Nanobody variants against an actinomycete ATP synthase epsilon chain

The target was the ATP synthase epsilon chain from Actinomycetota: MAAAPMHIEVVSAESHVLSADVTEVYARSVEGEIGILAGHQPAVIALDIAPVRVVLADGTSQRIAVHRGTLFVDQEGQVILLADIAELESEIDPERARKKRADLEQRLEQGEDELLRASLAKQNVRLQVVDDAPTADA

The starting nanobody, numbered sequentially rather than by an antibody scheme, was: QVQLQESGGGLVQAGGSLRLSCAASGTISNILLYGWYRQAPGKEREFVATIFKNGLIFYADSVKGRFTISRDNAKNTVYLQMNSLKPEDTAVYYCAVVVKGDKPRLYWGQGTQVTVSS

Predicted complex (target, then binder):
């Protein structure tokens, strides 16, 4: 008997992103990568700018680009991800993200800027979701 | 379709207390959760507290034991009682509400300033 599925809602102010029955949720907190499975105790988790991967009940995966958020897990298998920005893999335009990343990298060569760094991190997570590109720290 | 209005912010000395309120208005049929977030100058917005429809409550570690979230479902209003305030609590506090209609939606208030002086 497979574990009972969880249900995830991924929500941002801009749009509804995903509502699905899932068996696994993988995310990166500010302290490292975590996995949520059925039976996980209630928790609140601060998320970094990183991909979130969910495994649907049929075994397929979906990836979501998340620009900081909060993941809530209750004891009944409800998972809610509130994100500033959350984008499904299918909603990301890789050409546009590469152009924005290149522009931001060029501007950062001319001087450090925290806002430019944040914008660059956003493009990097988009590209991690669609390209499986390694992080810039390699 | 949903508007949120925070109130209750202000200037207070360290050790003091404030009570924030956030009233939701508009087309409200099914609130899944209320939340409070805050953003200090030059920092990212961070989670403070949430209360779910089923009554489950979470707090950030930095506010546990000092802050209490509560709600009045008849008024579609969430509260944040902030006690033993510290200068590090200085921030704009934002109300968040998730409403589940046909599609879940997250709404944010415009924020209320809390300033804690030493």
């Amino acid at each position: 008997m497979a574990a009972a599925p969880m249900h995830i809602e991924v929500v941002s102010a801009e749009s509804h992103v995903l509502s699905a029955d899932v068996t696994e949720v993988y995310a990166r907190s500010v302290e490292g990568e975590i996995g949520i499975l059925a039976g996980h105790q209630p928790a609140v988790i601060a998320l970094d700018i990183a991909p979130v991967r969910v495994v649907l009940a049929d075994g397929t995966s979906q990836r979501i680009a998340v620009h900081r958020g909060t993941l809530f897990v209750d004891q009944e298998g409800q998972v809610i991800l509130l994100a500033d920005i959350a984008e499904l893999e299918s909603e990301i335009d890789p050409e546009r993200a590469r152009k924005k990343r290149a522009d931001l990298e060029q501007r950062l060569e001319q001087g450090e800027d925290e806002l430019l760094r944040a914008s660059l991190a956003k493009q990097n997570v988009r590209l991690q979701v669609v390209d499986d590109a390694p992080t810039a720290d390699a | 379709q949903v508007q949120l209005q925070e109130s209750g912010g202000g200037l207070v000395q360290a050790g003091g207390s404030l009570r924030l309120s956030c009233a939701a208005s508009g087309t409200i049929s099914n609130i899944l959760l209320y939340g409070w977030y805050r953003q200090a100058p030059g920092k990212e917005r961070e989670f403070v507290a949430t209360i779910f429809k089923n009554g489950l409550i979470f707090y950030a570690d930095s506010v546990k034991g000092r802050f209490t979230i509560s709600r009045d479902n008849a008024k579609n209003t969430v509260y944040l009682q902030m006690n033993s305030l510290k200068p590090e609590d200085t921030a704009v506090y934002y109300c968040a509400v998730v409403v589940k209609g046909d599609k879940p939606r997250l709404y944010w208030g415009q924020g209320t300033q809390v300033t804690v002086s030493s």

All structures and binding changes described here came from a model's predictions for each variant, and none was measured.

The first variant changed the binder's Asn54 to Lys and Phe58 to Ser, both in CDR2, and was predicted to be severely damaging. The model could no longer place the nanobody reliably. Phe58 had covered the target's Pro42, Ala43, Val44 and Phe72, whereas Asn54 had only grazed its Asp74 and Glu76. A small, polar serine would probably leave that hydrophobic patch exposed, though the lysine may also have contributed.

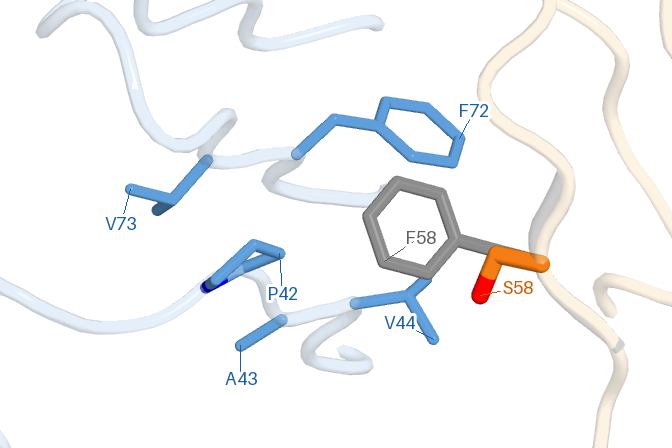
Phe58 to Ser, overlaid on the starting pose near target Pro42, Ala43, Val44 and Phe72, with the old side chain gray, the new one orange and target residues blue. Here and below, any dashes link polar atoms that lie close in one sampled model; a bond that most other predictions lack is treated as absent in the text.

Changing Asn54 to Ile, together with Pro104 to Ala in CDR3, was predicted to be tolerated, with no clear gain. The isoleucine lay more fully against the target's Asp74, Gln75 and Glu76, but could offer this polar stretch no side-chain hydrogen bond. The alanine kept proline's contact with target Glu9 and lost the one with His16. The starting design remained the running best.

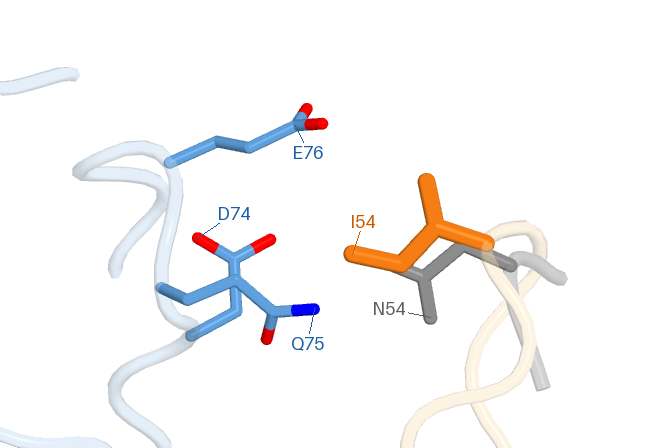
Asn54 to Ile beside target Asp74, Gln75 and Glu76.

Asn54 to Val with Arg105 to Trp, in CDR3, was expected to hurt. The valine only skimmed the target's Asp74 to Glu76 stretch, and the tryptophan reached target His16 where arginine had just brushed Val11. Elsewhere, the binder's Leu33 came away from target Leu82, and its Phe47 from Thr70. The contacts did not show which replacement was responsible.

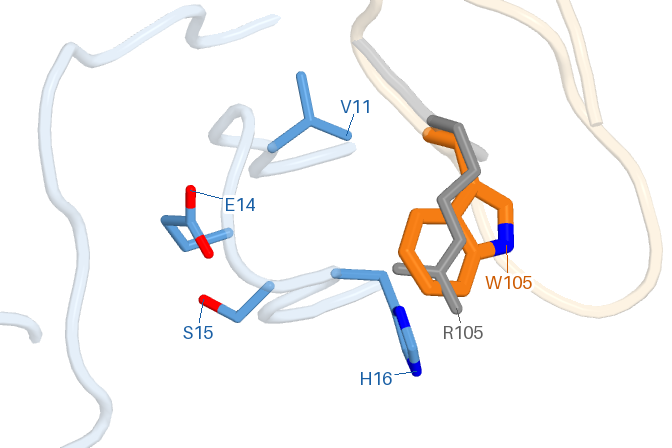
Arg105 to Trp near target Val11, Glu14, Ser15 and His16.

Phe58 to Met with Arg105 to Tyr made the nanobody more likely to bind, by the model. The flexible, nonpolar methionine still covered the target's Pro42, Ala43 and Val44, though not Phe72, and the tyrosine settled against target Ser15. The binder's Asn54 gained a hydrogen bond to target Glu76, its Tyr37 met Leu82, and its Val98 moved from Leu82 to Val11. The contacts lost in the previous variant were lost here too, so they were unlikely to explain that setback alone. Both replacements were carried forward in the new running best.

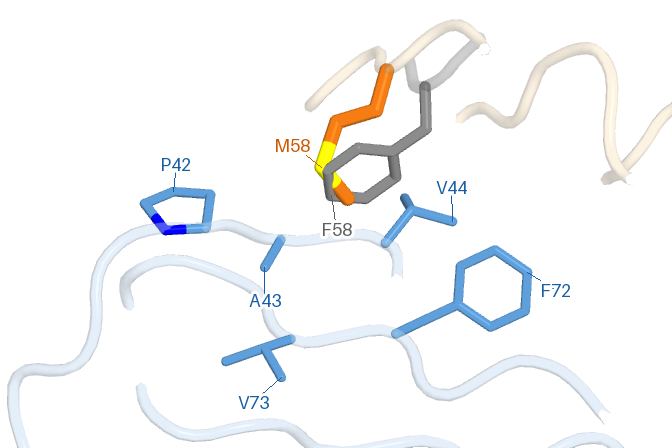
Phe58 to Met beside target Pro42, Ala43, Val44 and Phe72.

Next came Leu33 to Met in CDR1 and Leu106 to Phe in CDR3, a pair expected to hurt badly. Each new side chain kept its predecessor's target partners: Phe72 and Ile80 for position 33, and Val11, Ser12 and Leu82 for position 106. However, the binder's Tyr37 and Trp108 both lost target Leu82, while its Val98 switched back from Val11 to Leu82. The bulkier ring may have crowded this part of the sheet, but the methionine could not be ruled out.

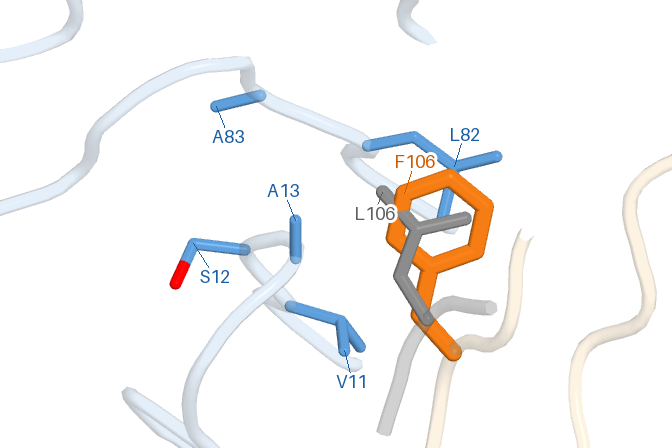
Leu106 to Phe among target Val11, Ser12, Ala13 and Leu82.

Pro104 to Ala with Leu106 to Ala was predicted to be advantageous. Both side chains touched less of the target: Ala104 kept Glu9 but not Val11, and Ala106 kept Val11 but not Ser12 or Leu82. Over in CDR2, the binder's Phe52 gained target Val73. Trimming CDR3 may have let the whole binding face sit more comfortably. Ala104 had brought no gain in its earlier pairing, which hinted at position 106 without isolating it. This variant became the running best, now carrying Met58, Ala104, Tyr105 and Ala106.

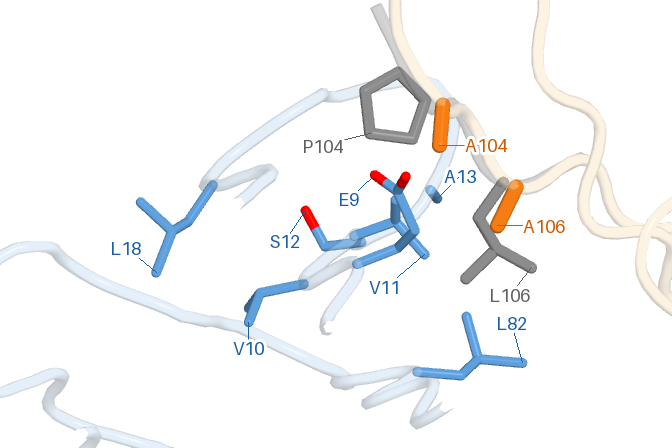
Leu106 to Ala and Pro104 to Ala near target Glu9, Val11, Ser12 and Leu82.

Replacing Leu32 with Met in CDR1 and Phe52 with Met in CDR2 left predicted binding essentially unchanged. Met32 reached beyond the target's Ile80 to Glu9 and Gln78. Met52 kept target Asp74 but gave up Phe72 and Val73, and the binder's Asn54 lost its hydrogen bond to Glu76. Gains and losses may have cancelled, and neither replacement was kept.

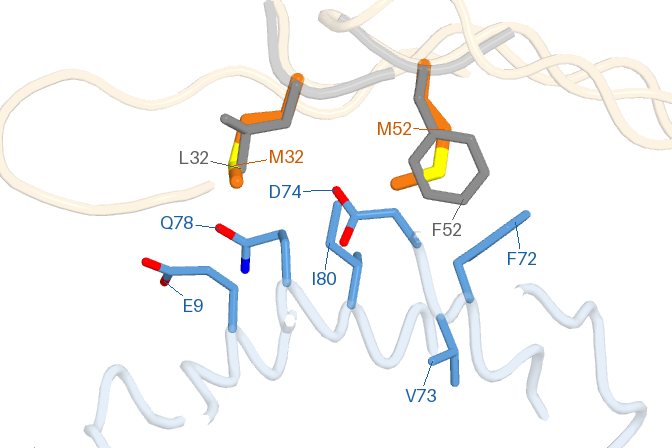
Phe52 to Met and Leu32 to Met near target Glu9, Phe72, Asp74, Gln78 and Ile80.

With Leu33 to Ala and Ala96 to Gln, at the base of CDR3, the nanobody was less likely to bind, by the model. Leucine had rested on the target's Phe72 and Ile80, whereas the alanine only grazed Leu82, as did both residues at position 96. The nanobody also sat differently: its Phe52 met target Val44, Thr70 and Leu82, its Tyr37 lost the hydrogen bond to Thr70, and its Phe47 left Val44. Removing a hydrophobic support while placing a polar group near Leu82 plausibly unsettled the interface.

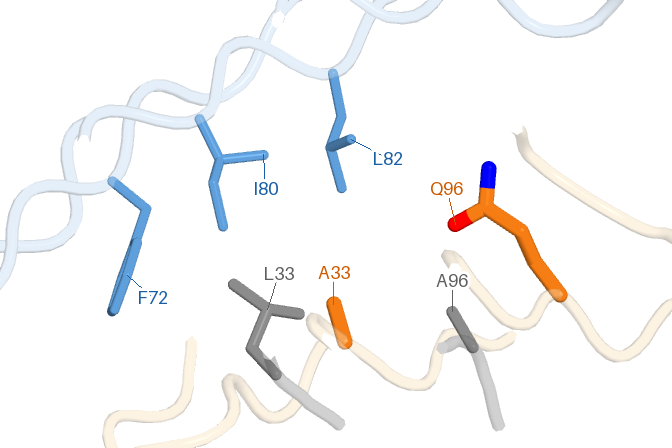
Leu33 to Ala and Ala96 to Gln near target Phe72, Ile80 and Leu82.

The CDR3 replacements Val98 to Ile and Tyr107 to Arg were predicted to be tolerated, and the running best stood. The slightly larger isoleucine held on to the target's Ile80 and traded Val11 for Leu82, one hydrophobic partner for another. Position 107 made no lasting contact either way. The binder's Tyr105 left target Ser15 and His16 at no evident net cost.

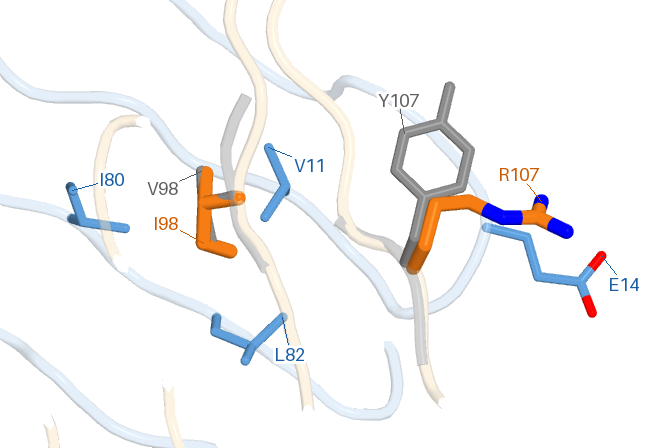
Val98 to Ile and Tyr107 to Arg, with target Val11, Glu14, Ile80 and Leu82.

For Phe52 to Ala with Ala104 to Gly, the predicted effect was heavily damaging. Ala52 fell out of contact with the target's Phe72, Val73 and Asp74 altogether. Gly104 formed a backbone hydrogen bond to target Glu9, and the binder's Asp102 formed one to Ser19, but its Lys100 lost both its packing against Glu9 and its own hydrogen bond to Ser19. A gap under CDR2, a looser CDR3, or both could have accounted for the drop.

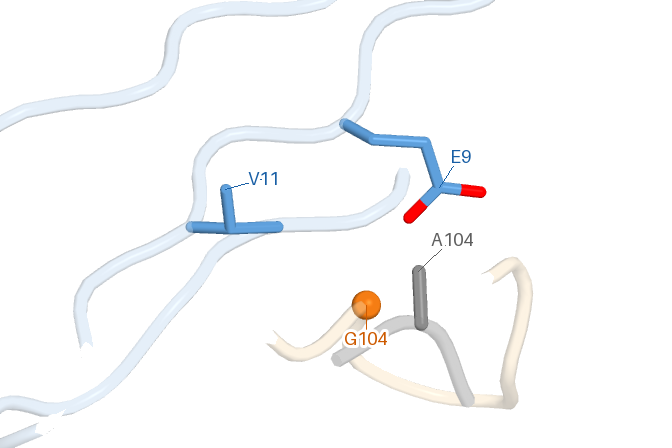
Ala104 to Gly beside target Glu9 and Val11.

Met58 to Leu with Tyr105 back to Arg was expected neither to help nor to hurt, and was not kept. Leucine covered the same target residues as methionine: Pro42, Ala43 and Val44. The arginine only brushed target Val11 and Glu14, where tyrosine had lain against Ser15 and His16. This suggested that the tyrosine was dispensable in this background and that an aliphatic side chain served well at position 58.

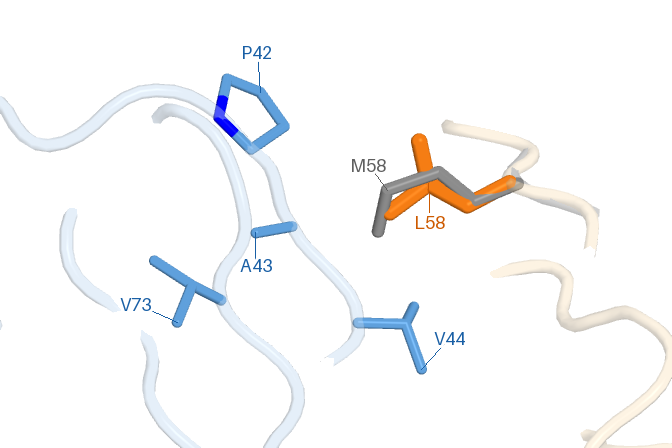
Met58 to Leu against target Pro42, Ala43 and Val44.

Leu33 to Phe with Ala96 to Leu was predicted to be damaging. Phe33 retained the target's Phe72 and Ile80, and Leu96 made fuller contact with Leu82 than alanine had. Yet the binder's Phe52 lost target Val73, and its Asn54 lost the hydrogen bonds to Asp74 and Glu76. Extra bulk in the middle of the interface may have eased CDR2 away from the target.

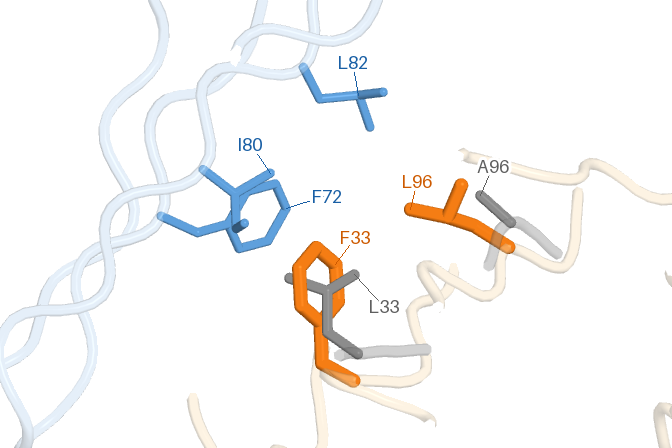
Leu33 to Phe and Ala96 to Leu near target Phe72, Ile80 and Leu82.

Phe52 to Leu with Met58 to Leu made the nanobody about as likely to bind as the running best, by the model. Leu52 kept only a glancing contact with the target's Asp74, and Leu58 held Ala43 and Val44 but not Pro42. The contacts did not explain why this thinner packing cost so little.

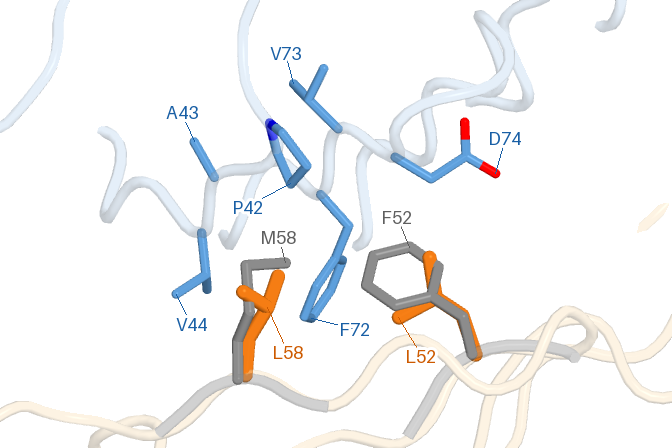
Met58 to Leu and Phe52 to Leu near target Pro42, Ala43, Val44, Phe72 and Asp74.

Pairing Phe52 to Leu with Tyr107 to Arg was likewise predicted to be tolerated, without displacing the running best. Leu52 lay against the target's Asp74 but missed Phe72 and Val73, and Arg107 again found no stable partner. Taken with the methionine result, this suggested that position 52 did not need an aromatic ring, although it might need more bulk than alanine.

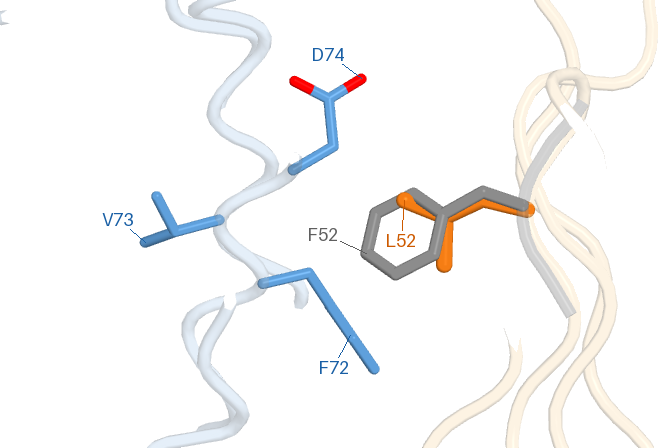
Phe52 to Leu beside target Phe72, Val73 and Asp74.

Met58 to Phe with Ala106 to Leu, restoring two starting residues, was expected to hurt. Phe58 regained the target's Phe72, and Leu106 regained Ser12 and Leu82 while adding a backbone-to-backbone hydrogen bond with Glu14. Meanwhile the binder's Phe52 lost target Val73, its Leu56 lost Gln75, and its Val98 lost Val11. The larger side chains apparently improved their own contacts at the expense of others. Since Ala104 and Tyr105 were still present, at least one of Met58 and Ala106 contributed to the predicted advantage.

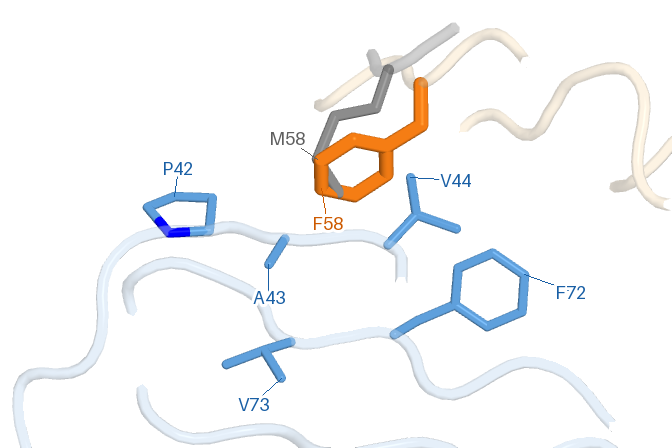
Met58 to Phe beside target Pro42, Ala43, Val44 and Phe72.

The best design overall therefore carried Phe58 to Met, Pro104 to Ala, Arg105 to Tyr and Leu106 to Ala. Its interface was modelled with confidence, and it was predicted to be far more likely to bind than the starting nanobody.

Its sequence was: QVQLQESGGGLVQAGGSLRLSCAASGTISNILLYGWYRQAPGKEREFVATIFKNGLIMYADSVKGRFTISRDNAKNTVYLQMNSLKPEDTAVYYCAVVVKGDKAYAYWGQGTQVTVSS

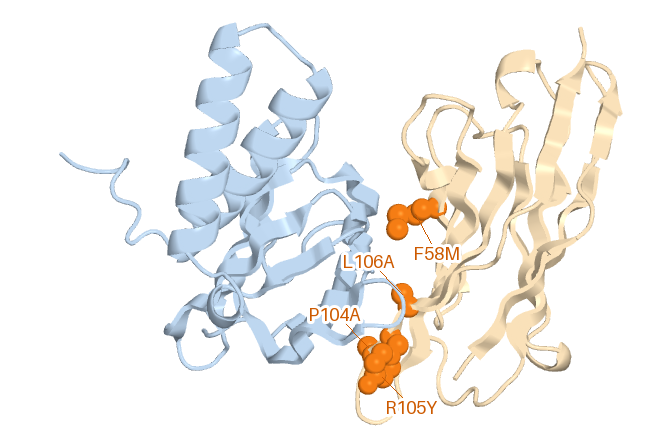
The final complex, with the target pale blue, the binder pale orange and the side chains that differ from the start shown as orange spheres.

The predictions favored a binder that covered the target's hydrophobic strands without overfilling them. The binder's Leu33, Phe47, Thr50 and Phe52 surrounded target Phe72, its Leu32, Leu33 and Val98 covered Ile80, and its Tyr37 and Trp108 met Leu82. Position 58 did best with a medium nonpolar side chain, Met or Leu, over target Pro42, Ala43 and Val44. Position 52 accepted Phe, Met or Leu, position 98 accepted Val or Ile, and alanine was favored at 104 and 106. Positions 105 and 107 seemed more forgiving.

Around this core, the favored design used polar residues to match the target: Tyr37 hydrogen-bonded to its Thr70 and Asn54 to its Asp74 and Glu76, while Lys100 and Arg45 formed salt bridges with its Glu9 and Asp84, respectively. Because replacements came in pairs, the warnings were less certain, but the predictions argued against replacing the binder's Leu33, enlarging Ala96, adding bulk at 106, cutting 52 or 58 down to a very small residue, or putting glycine at 104.